Student: What is the target, and where does the binder sit?

Tutor: It is a peptidase A2 domain-containing protein from Cyanophyceae. The binder, a nanobody, covers several strands and neighbouring loops. All structures and outcomes here are computed, not measured.

Student: The target sequence is: MPPNATTRQQNGLPYLPITLRYQGQSVTVNGLLDTGAAINVLPYSLGQQLGLNWENKAPISQLAGNLAAFESRGVRLTGIVELFPACRLALAWTRNESVPLILGQVNFFQIFQVCFDGADQFFTLQPKF

The starting binder, numbered sequentially rather than by an antibody scheme, is: QVQLVETGGGSVQAGDSLTLSCAASERIDNALYLGWYRQVPGKEREPVAALQLDIGKINYADSVEGRFTISRDNAKNTMYLRMSSLKPEDTAVYYCAASYIRGDDDLPNYWGQGTQVTVSS

Predicted structure:
Amino acid sequence: MPPNATTRQQNGLPYLPITLRYQGQSVTVNGLLDTGAAINVLPYSLGQQLGLNWENKAPISQLAGNLAAFESRGVRLTGIVELFPACRLALAWTRNESVPLILGQVNFFQIFQVCFDGADQFFTLQPKF
Amino acid sequence: QVQLVETGGGSVQAGDSLTLSCAASERIDNALYLGWYRQVPGKEREPVAALQLDIGKINYADSVEGRFTISRDNAKNTMYLRMSSLKPEDTAVYYCAASYIRGDDDLPNYWGQGTQVTVSS
Repeated sequence: MPPNATTRQQNGLPYLPITLRYQGQSVTVNGLLDTGAAINVLPYSLGQQLGLNWENKAPISQLAGNLAAFESRGVRLTGIVELFPACRLALAWTRNESVPLILGQVNFFQIFQVCFDGADQFFTLQPKF
Repeated sequence: QVQLVETGGGSVQAGDSLTLSCAASERIDNALYLGWYRQVPGKEREPVAALQLDIGKINYADSVEGRFTISRDNAKNTMYLRMSSLKPEDTAVYYCAASYIRGDDDLPNYWGQGTQVTVSS
């Protein structure tokens, strides 16, 4: 792995601590790294905590799976992970409260390279920005 | 355009301490992220320390935790890296970095030109 990668111990599902920021409000939460998710997903209450306004956001066209049963809105947030500089995230803000923060293909895995080692229970993370 | 200028590098003996400074041309208390990187010739830059200003969170690379301290002085518009118990493995060019928010989709990252730290055994 390149020297600018970090390694995080994984016990069970690959959760990654991340600070999300919107217009002066910040929260640090665990996001689930999910290569099977087409897009990043933001639970409803977390968006409210950050001060997002549901009525002012454009709806997203259909999501797959159990997320398709819930209305979603496109949002952009600033994220800070590990030692790395800030980055921009695009997320589907969903009425579904039964999912964690999900970090998926668009756009988390477009801006971070992630390598999983299931045998030794760790993953490495490298920004591509 | 923010300019970042590192000073304080030099040659020291293993076990010595050294403090690097990073002076910014724009207020650092307006930055979202301040950080230090280092680069050994022939290798990619690696992160050393980071400060998330809006929540006051500090992170260090495992290789320097307990030995290095990131700090800042907003009045002097300067960030610092205090390095103690230096080892030959800490020999590198050290760079400071900052992220600013300029607009909805404008999150520029700025880098200094670097300062050499050499640690002799």

The binder's S99, in CDR3, hydrogen-bonds to the backbone of target A86. Does S99T reduce affinity?

Tutor: No, predicted affinity stays about level, so the parent sequence stands. Threonine touches A86 without that bond; a new salt bridge from binder D105 to target R88 may compensate.

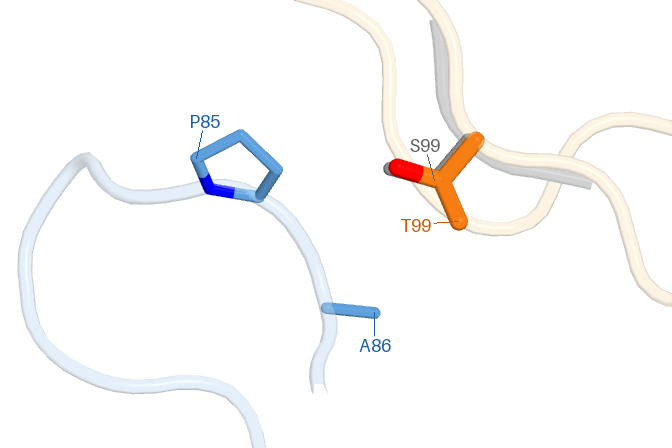
S99T beside target P85 and A86, with the old side chain gray, the new one orange and target residues blue. In every panel, a dashed line is a polar contact in that particular model; the text counts only contacts that most of the models share.

Student: L32, in CDR1, rests against target R21, T78 and I80. Is binding preserved, improved or reduced following L32W?

Tutor: Greatly reduced, in the prediction. This candidate has no reliable placement, perhaps because tryptophan is too bulky here.

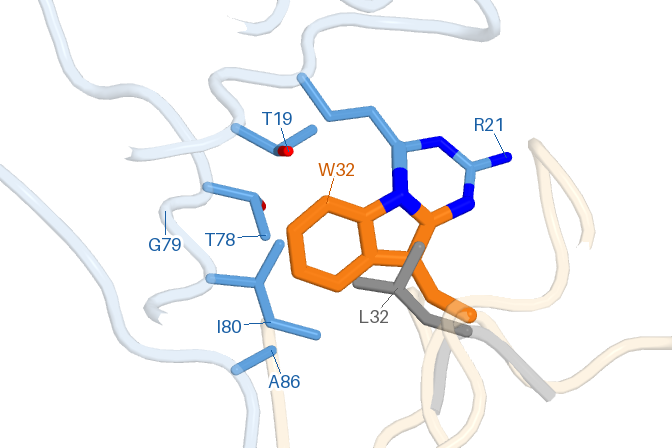
L32W among target R21, T78, I80 and A86.

Student: If the binder carried L32I instead, would binding get stronger?

Tutor: Yes, it is predicted to, and L32I enters the parent sequence. Isoleucine keeps target R21 and trades T78 and I80 for A86. Branching nearer the backbone may fit better without adding bulk.

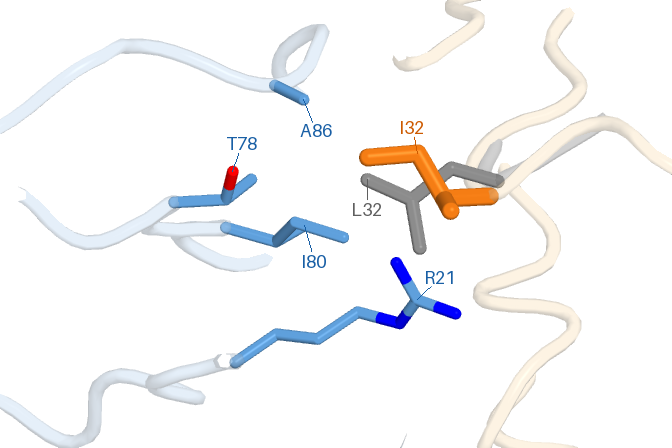
L32I with target R21, T78, I80 and A86.

Student: L107, in CDR3, now contacts target T78, A86, C87 and R88. Does L107I push affinity up or down?

Tutor: Neither, the prediction suggests, so leucine stays. Isoleucine holds only T78 and R88, a loss possibly offset by binder D105 pairing with R88.

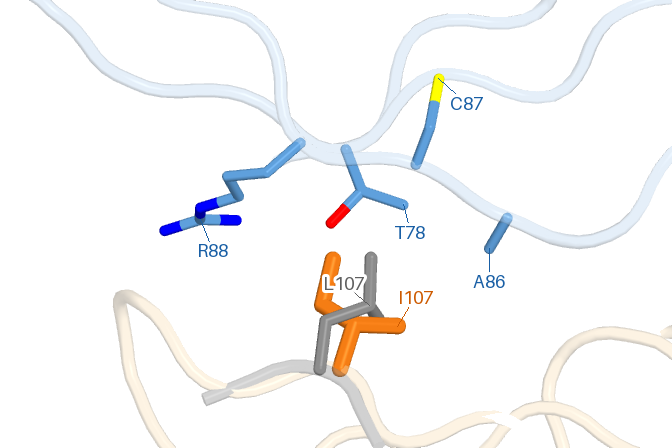
L107I against target T78, A86, C87 and R88.

Student: Does changing that same leucine to an aromatic, L107Y, reduce affinity?

Tutor: No, modelled affinity is about the same, and leucine again stays. Tyrosine touches target T78 and R21, hydrogen-bonding to the latter, which seems an even exchange of contacts.

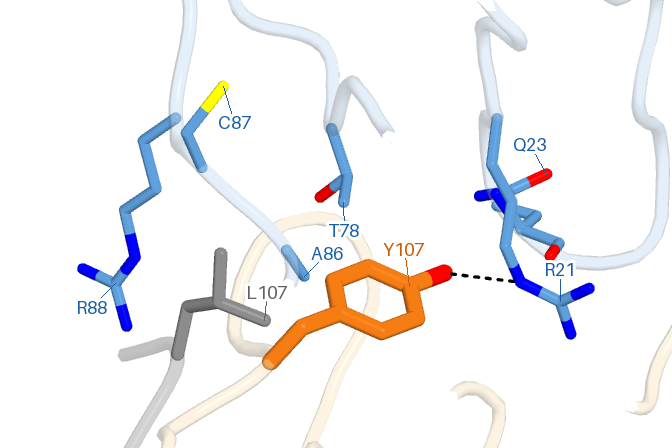
L107Y near target R21, T78, A86 and R88.

Student: N59, in CDR2, lies against target L83. Is binding preserved, improved or reduced following N59D?

Tutor: Reduced, as computed. Aspartate still touches L83, but binder Q52 loses its hydrogen bond to target T19. A negative charge may be unwelcome beside that leucine and the target's acidic E82.

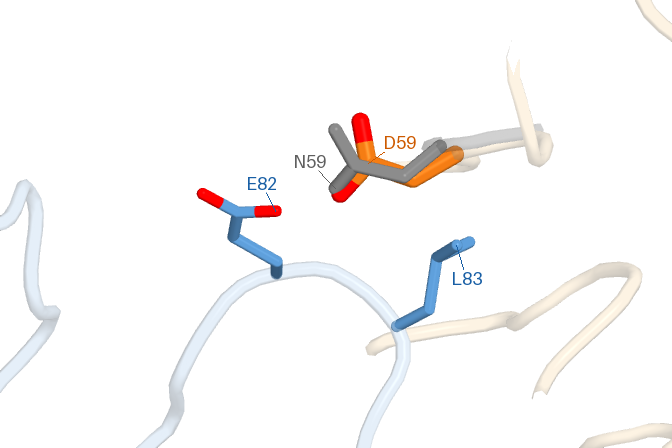
N59D beside target E82 and L83.

Student: Y33, in CDR1, meets target I80, L83, F84 and P85 and hydrogen-bonds to the L83 backbone. Would Y33F strengthen binding?

Tutor: Yes, stronger binding is predicted, and the change is kept. The ring retains all four neighbours, while binder Y37 takes over the backbone bond, which probably makes the hydroxyl dispensable.

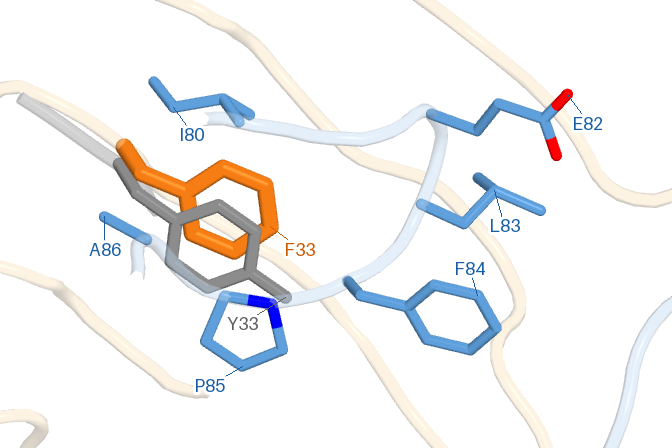
Y33F with target I80, L83, F84 and P85.

Student: N109, in CDR3, touches target P85 and hydrogen-bonds to the A86 backbone. Which way does N109W push affinity?

Tutor: Sharply down, in the prediction. Tryptophan reaches target P85 and F129, but A86 loses its hydrogen bonds to both this position and binder S99. Extra nonpolar surface apparently cannot replace them.

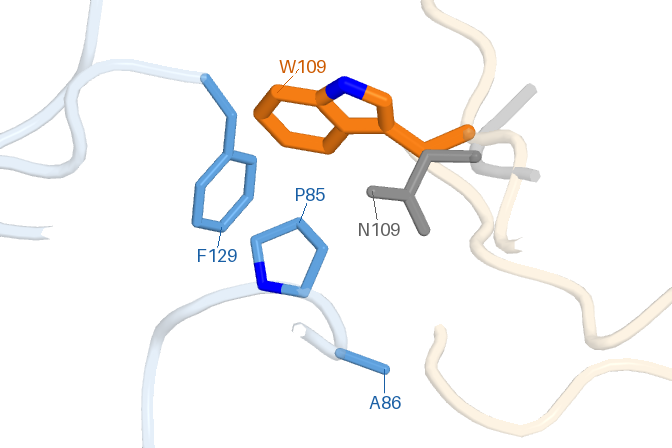
N109W near target P85, A86 and F129.

Student: Binder L107 still contacts target T78, A86, C87 and R88. Does L107V reduce affinity?

Tutor: No, it raises predicted affinity and joins the parent sequence. Valine touches just T78 and R88, as isoleucine does, so the contacts don't explain the gain.

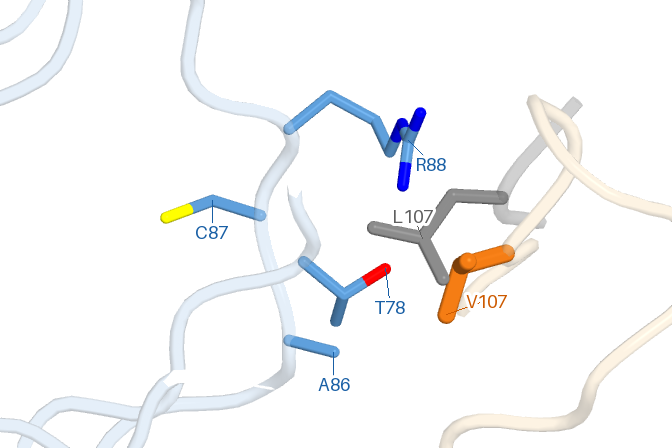
L107V beside target T78, A86, C87 and R88.

Student: Binder S99 now both touches target A86 and bonds to its backbone. Is binding preserved, improved or reduced following S99D?

Tutor: Predicted binding is much reduced, and no dependable arrangement emerges. Burying a charge against the target's backbone is probably costly.

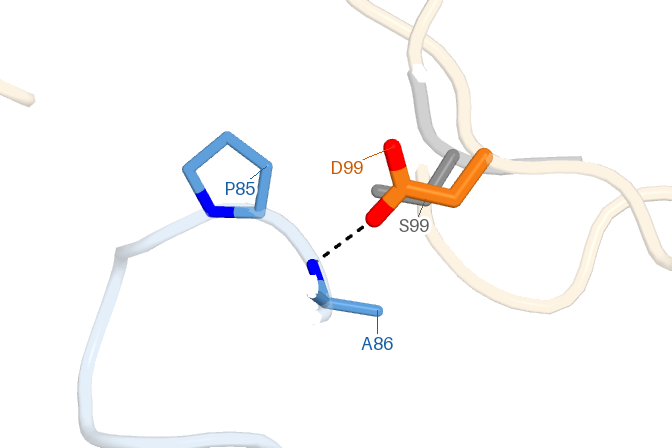
S99D with target P85 and A86.

Student: Binder N59 now lies against target E82 and L83. With N59F, would binding get stronger?

Tutor: No, it is expected to stay about the same, so asparagine remains. Phenylalanine keeps both neighbours. Binder Q52 gains a hydrogen bond to the E82 backbone while binder I55 leaves target T19, and these may cancel.

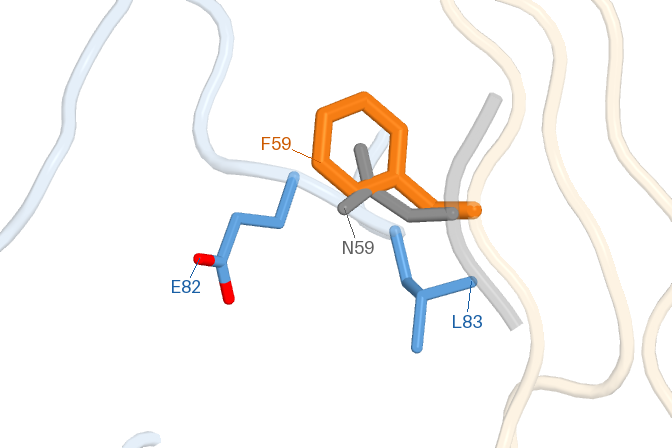
N59F against target E82 and L83.

Student: One candidate combines F33Y, L53T, I58T and D105E. F33 sits on target I80, L83, F84 and P85; CDR2's L53 and I58 make no lasting target contact; CDR3's D105 forms salt bridges with target R76 and R88. Does affinity go up or down?

Tutor: Up, by prediction, and all four changes carry forward. Y33 regains its bond to the L83 backbone, binder Y37 switches to target N4, and E105 keeps both bridges. Neither threonine makes steady contact. No single change can be credited, so this doesn't show that tyrosine beats phenylalanine.

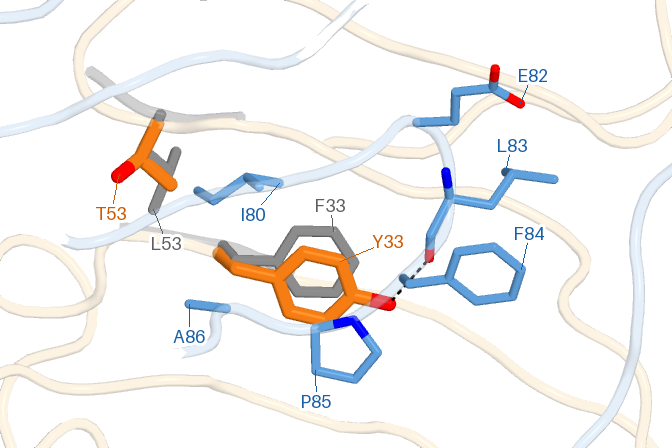
F33Y and L53T, with target I80, L83, F84 and P85.

Student: D54, in CDR2, forms a salt bridge with target R21 and a hydrogen bond with S26. Does D54W reduce affinity?

Tutor: Yes, predicted affinity falls steeply. Tryptophan spreads over target T19, R21, S26 and I80 and still bonds to S26, so the missing charge pair is the likely cause.

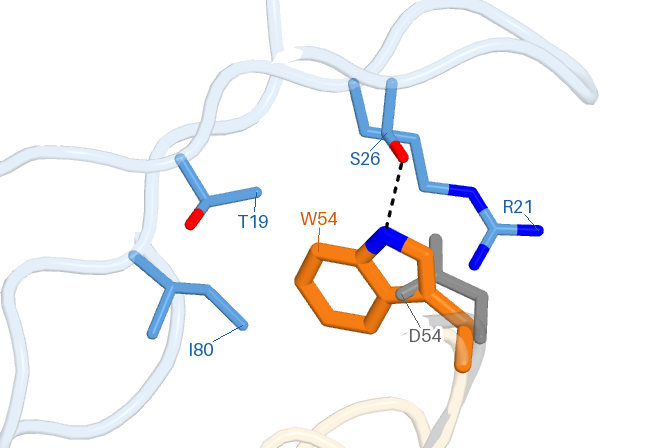
D54W among target T19, R21, S26 and I80.

Student: I101, in CDR3, leans on target R21. Is binding preserved, improved or reduced following I101K?

Tutor: Heavily reduced, as modelled. Lysine only grazes target Q23, and binder V107 loses target T78. The arginine probably repels lysine, whereas isoleucine can lie along its side chain.

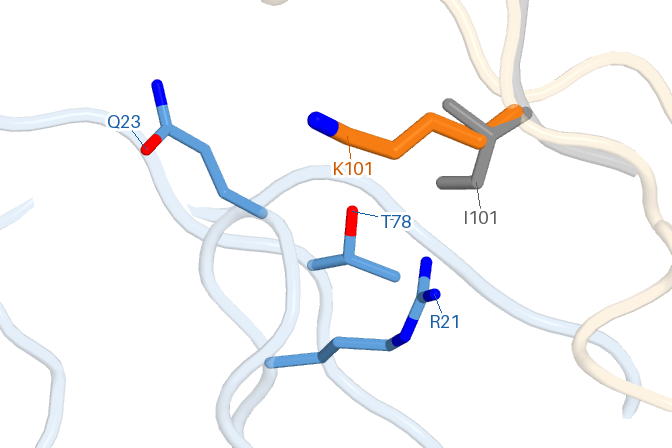
I101K near target R21, Q23 and T78.

Student: Consider Y33F, Q52R, I55N and E105D together. Y33 holds the patch around target L83, and E105 pairs with target R76 and R88. In CDR2, Q52 bonds to target T19 and touches I80, while I55 rests on T19. Would binding get stronger?

Tutor: No, it is predicted to weaken greatly, with no trustworthy placement. F33 and D105 are tolerated in earlier parent sequences, so suspicion falls on Q52R and I55N, though neither is tested alone.

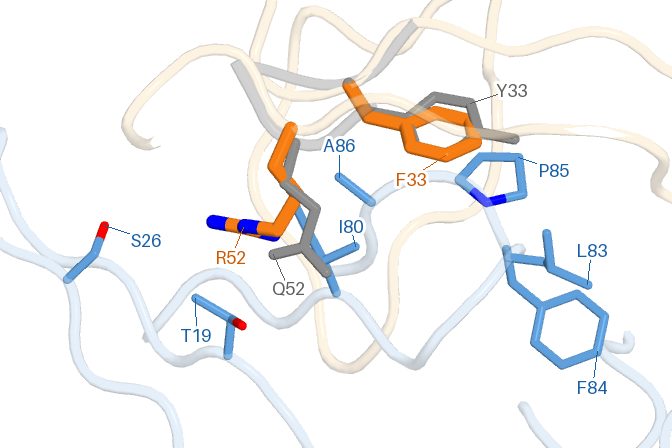
Y33F and Q52R overlaid on the parent sequence's pose, with target T19, I80, L83 and F84.

Student: Does I55L alone, at that contact with target T19, push affinity up or down?

Tutor: Neither, according to the prediction, so isoleucine stays. Leucine shifts to target S26, which may serve about as well.

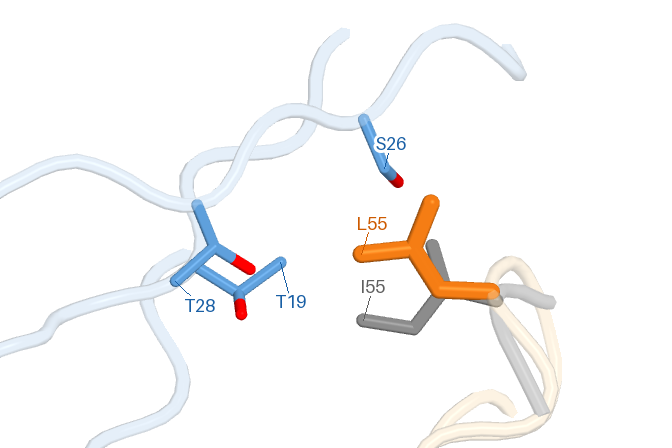
I55L beside target T19, S26 and T28.

Student: Binder S99 still bonds to the backbone of target A86. Does S99L reduce affinity?

Tutor: Yes, computed affinity drops greatly, and the binder's position becomes uncertain. Leucine cannot make that bond, but threonine is tolerated without it, so size is the likelier problem.

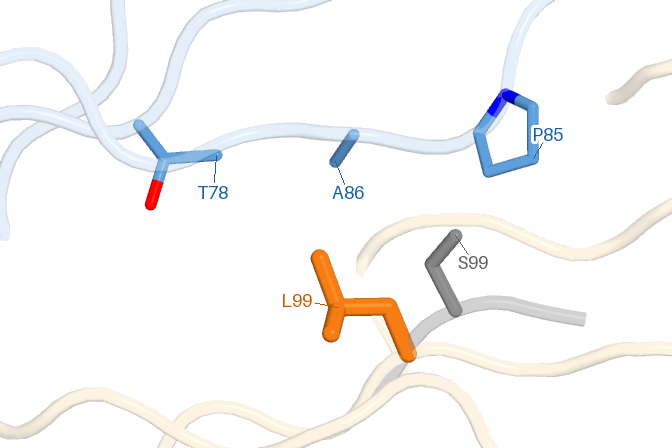
S99L with target T78, P85 and A86.

Student: Binder N59 still meets target E82 and L83. Is binding preserved, improved or reduced following N59Y?

Tutor: Greatly reduced, in the prediction, with no convincing complex. Since phenylalanine is tolerated in an earlier parent sequence, the added hydroxyl may be responsible, but there are no contacts to confirm it.

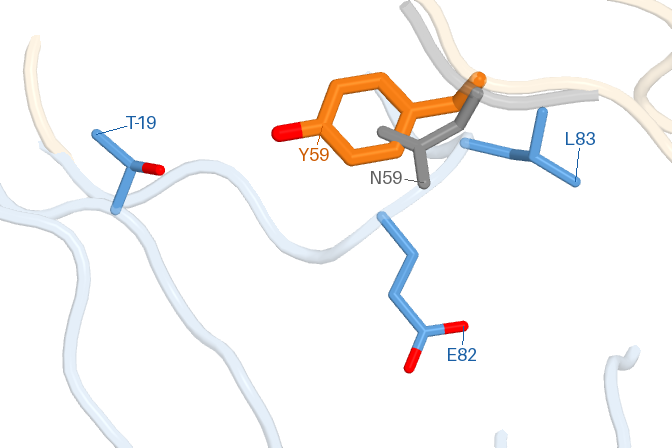
N59Y overlaid on the parent sequence's pose, with target T19, E82 and L83.

Student: Which candidate is best overall?

Tutor: The one carrying L32I, L53T, I58T, D105E and L107V, with position 33 back at tyrosine. It is predicted to bind far better than the start, through a confidently modelled interface.

Its sequence is: QVQLVETGGGSVQAGDSLTLSCAASERIDNAIYLGWYRQVPGKEREPVAALQTDIGKTNYADSVEGRFTISRDNAKNTMYLRMSSLKPEDTAVYYCAASYIRGDEDVPNYWGQGTQVTVSS

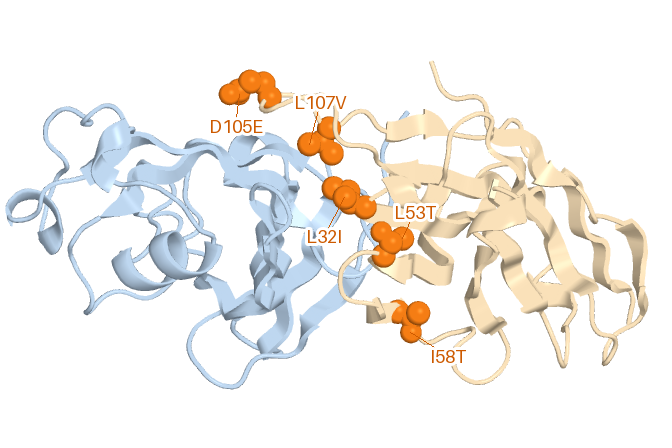
The final complex, with the target pale blue, the binder pale orange and side chains that differ from the start as orange spheres.

Student: What does this target want from a binder?

Tutor: The predictions favor an aromatic ring at binder position 33 over the target's nonpolar I80, L83, F84 and P85, with compact branched side chains at 32 and 107: isoleucine and valine, respectively. They favor small polar residues, S99 and N109, bonding to the backbone of target A86.

The target's arginines suit acidic partners: binder D54 for R21, and glutamate or aspartate at 105 for R76 and R88. Nonpolar binder I101 also lies against R21, and binder Q52 bonds to target T19.

The predictions disfavor tryptophan at binder positions 32, 54 and 109, aspartate or leucine at 99, lysine at 101, and aspartate or tyrosine at 59. Reaching more of the target appears not to pay when it costs a salt bridge or the hydrogen bonds to A86.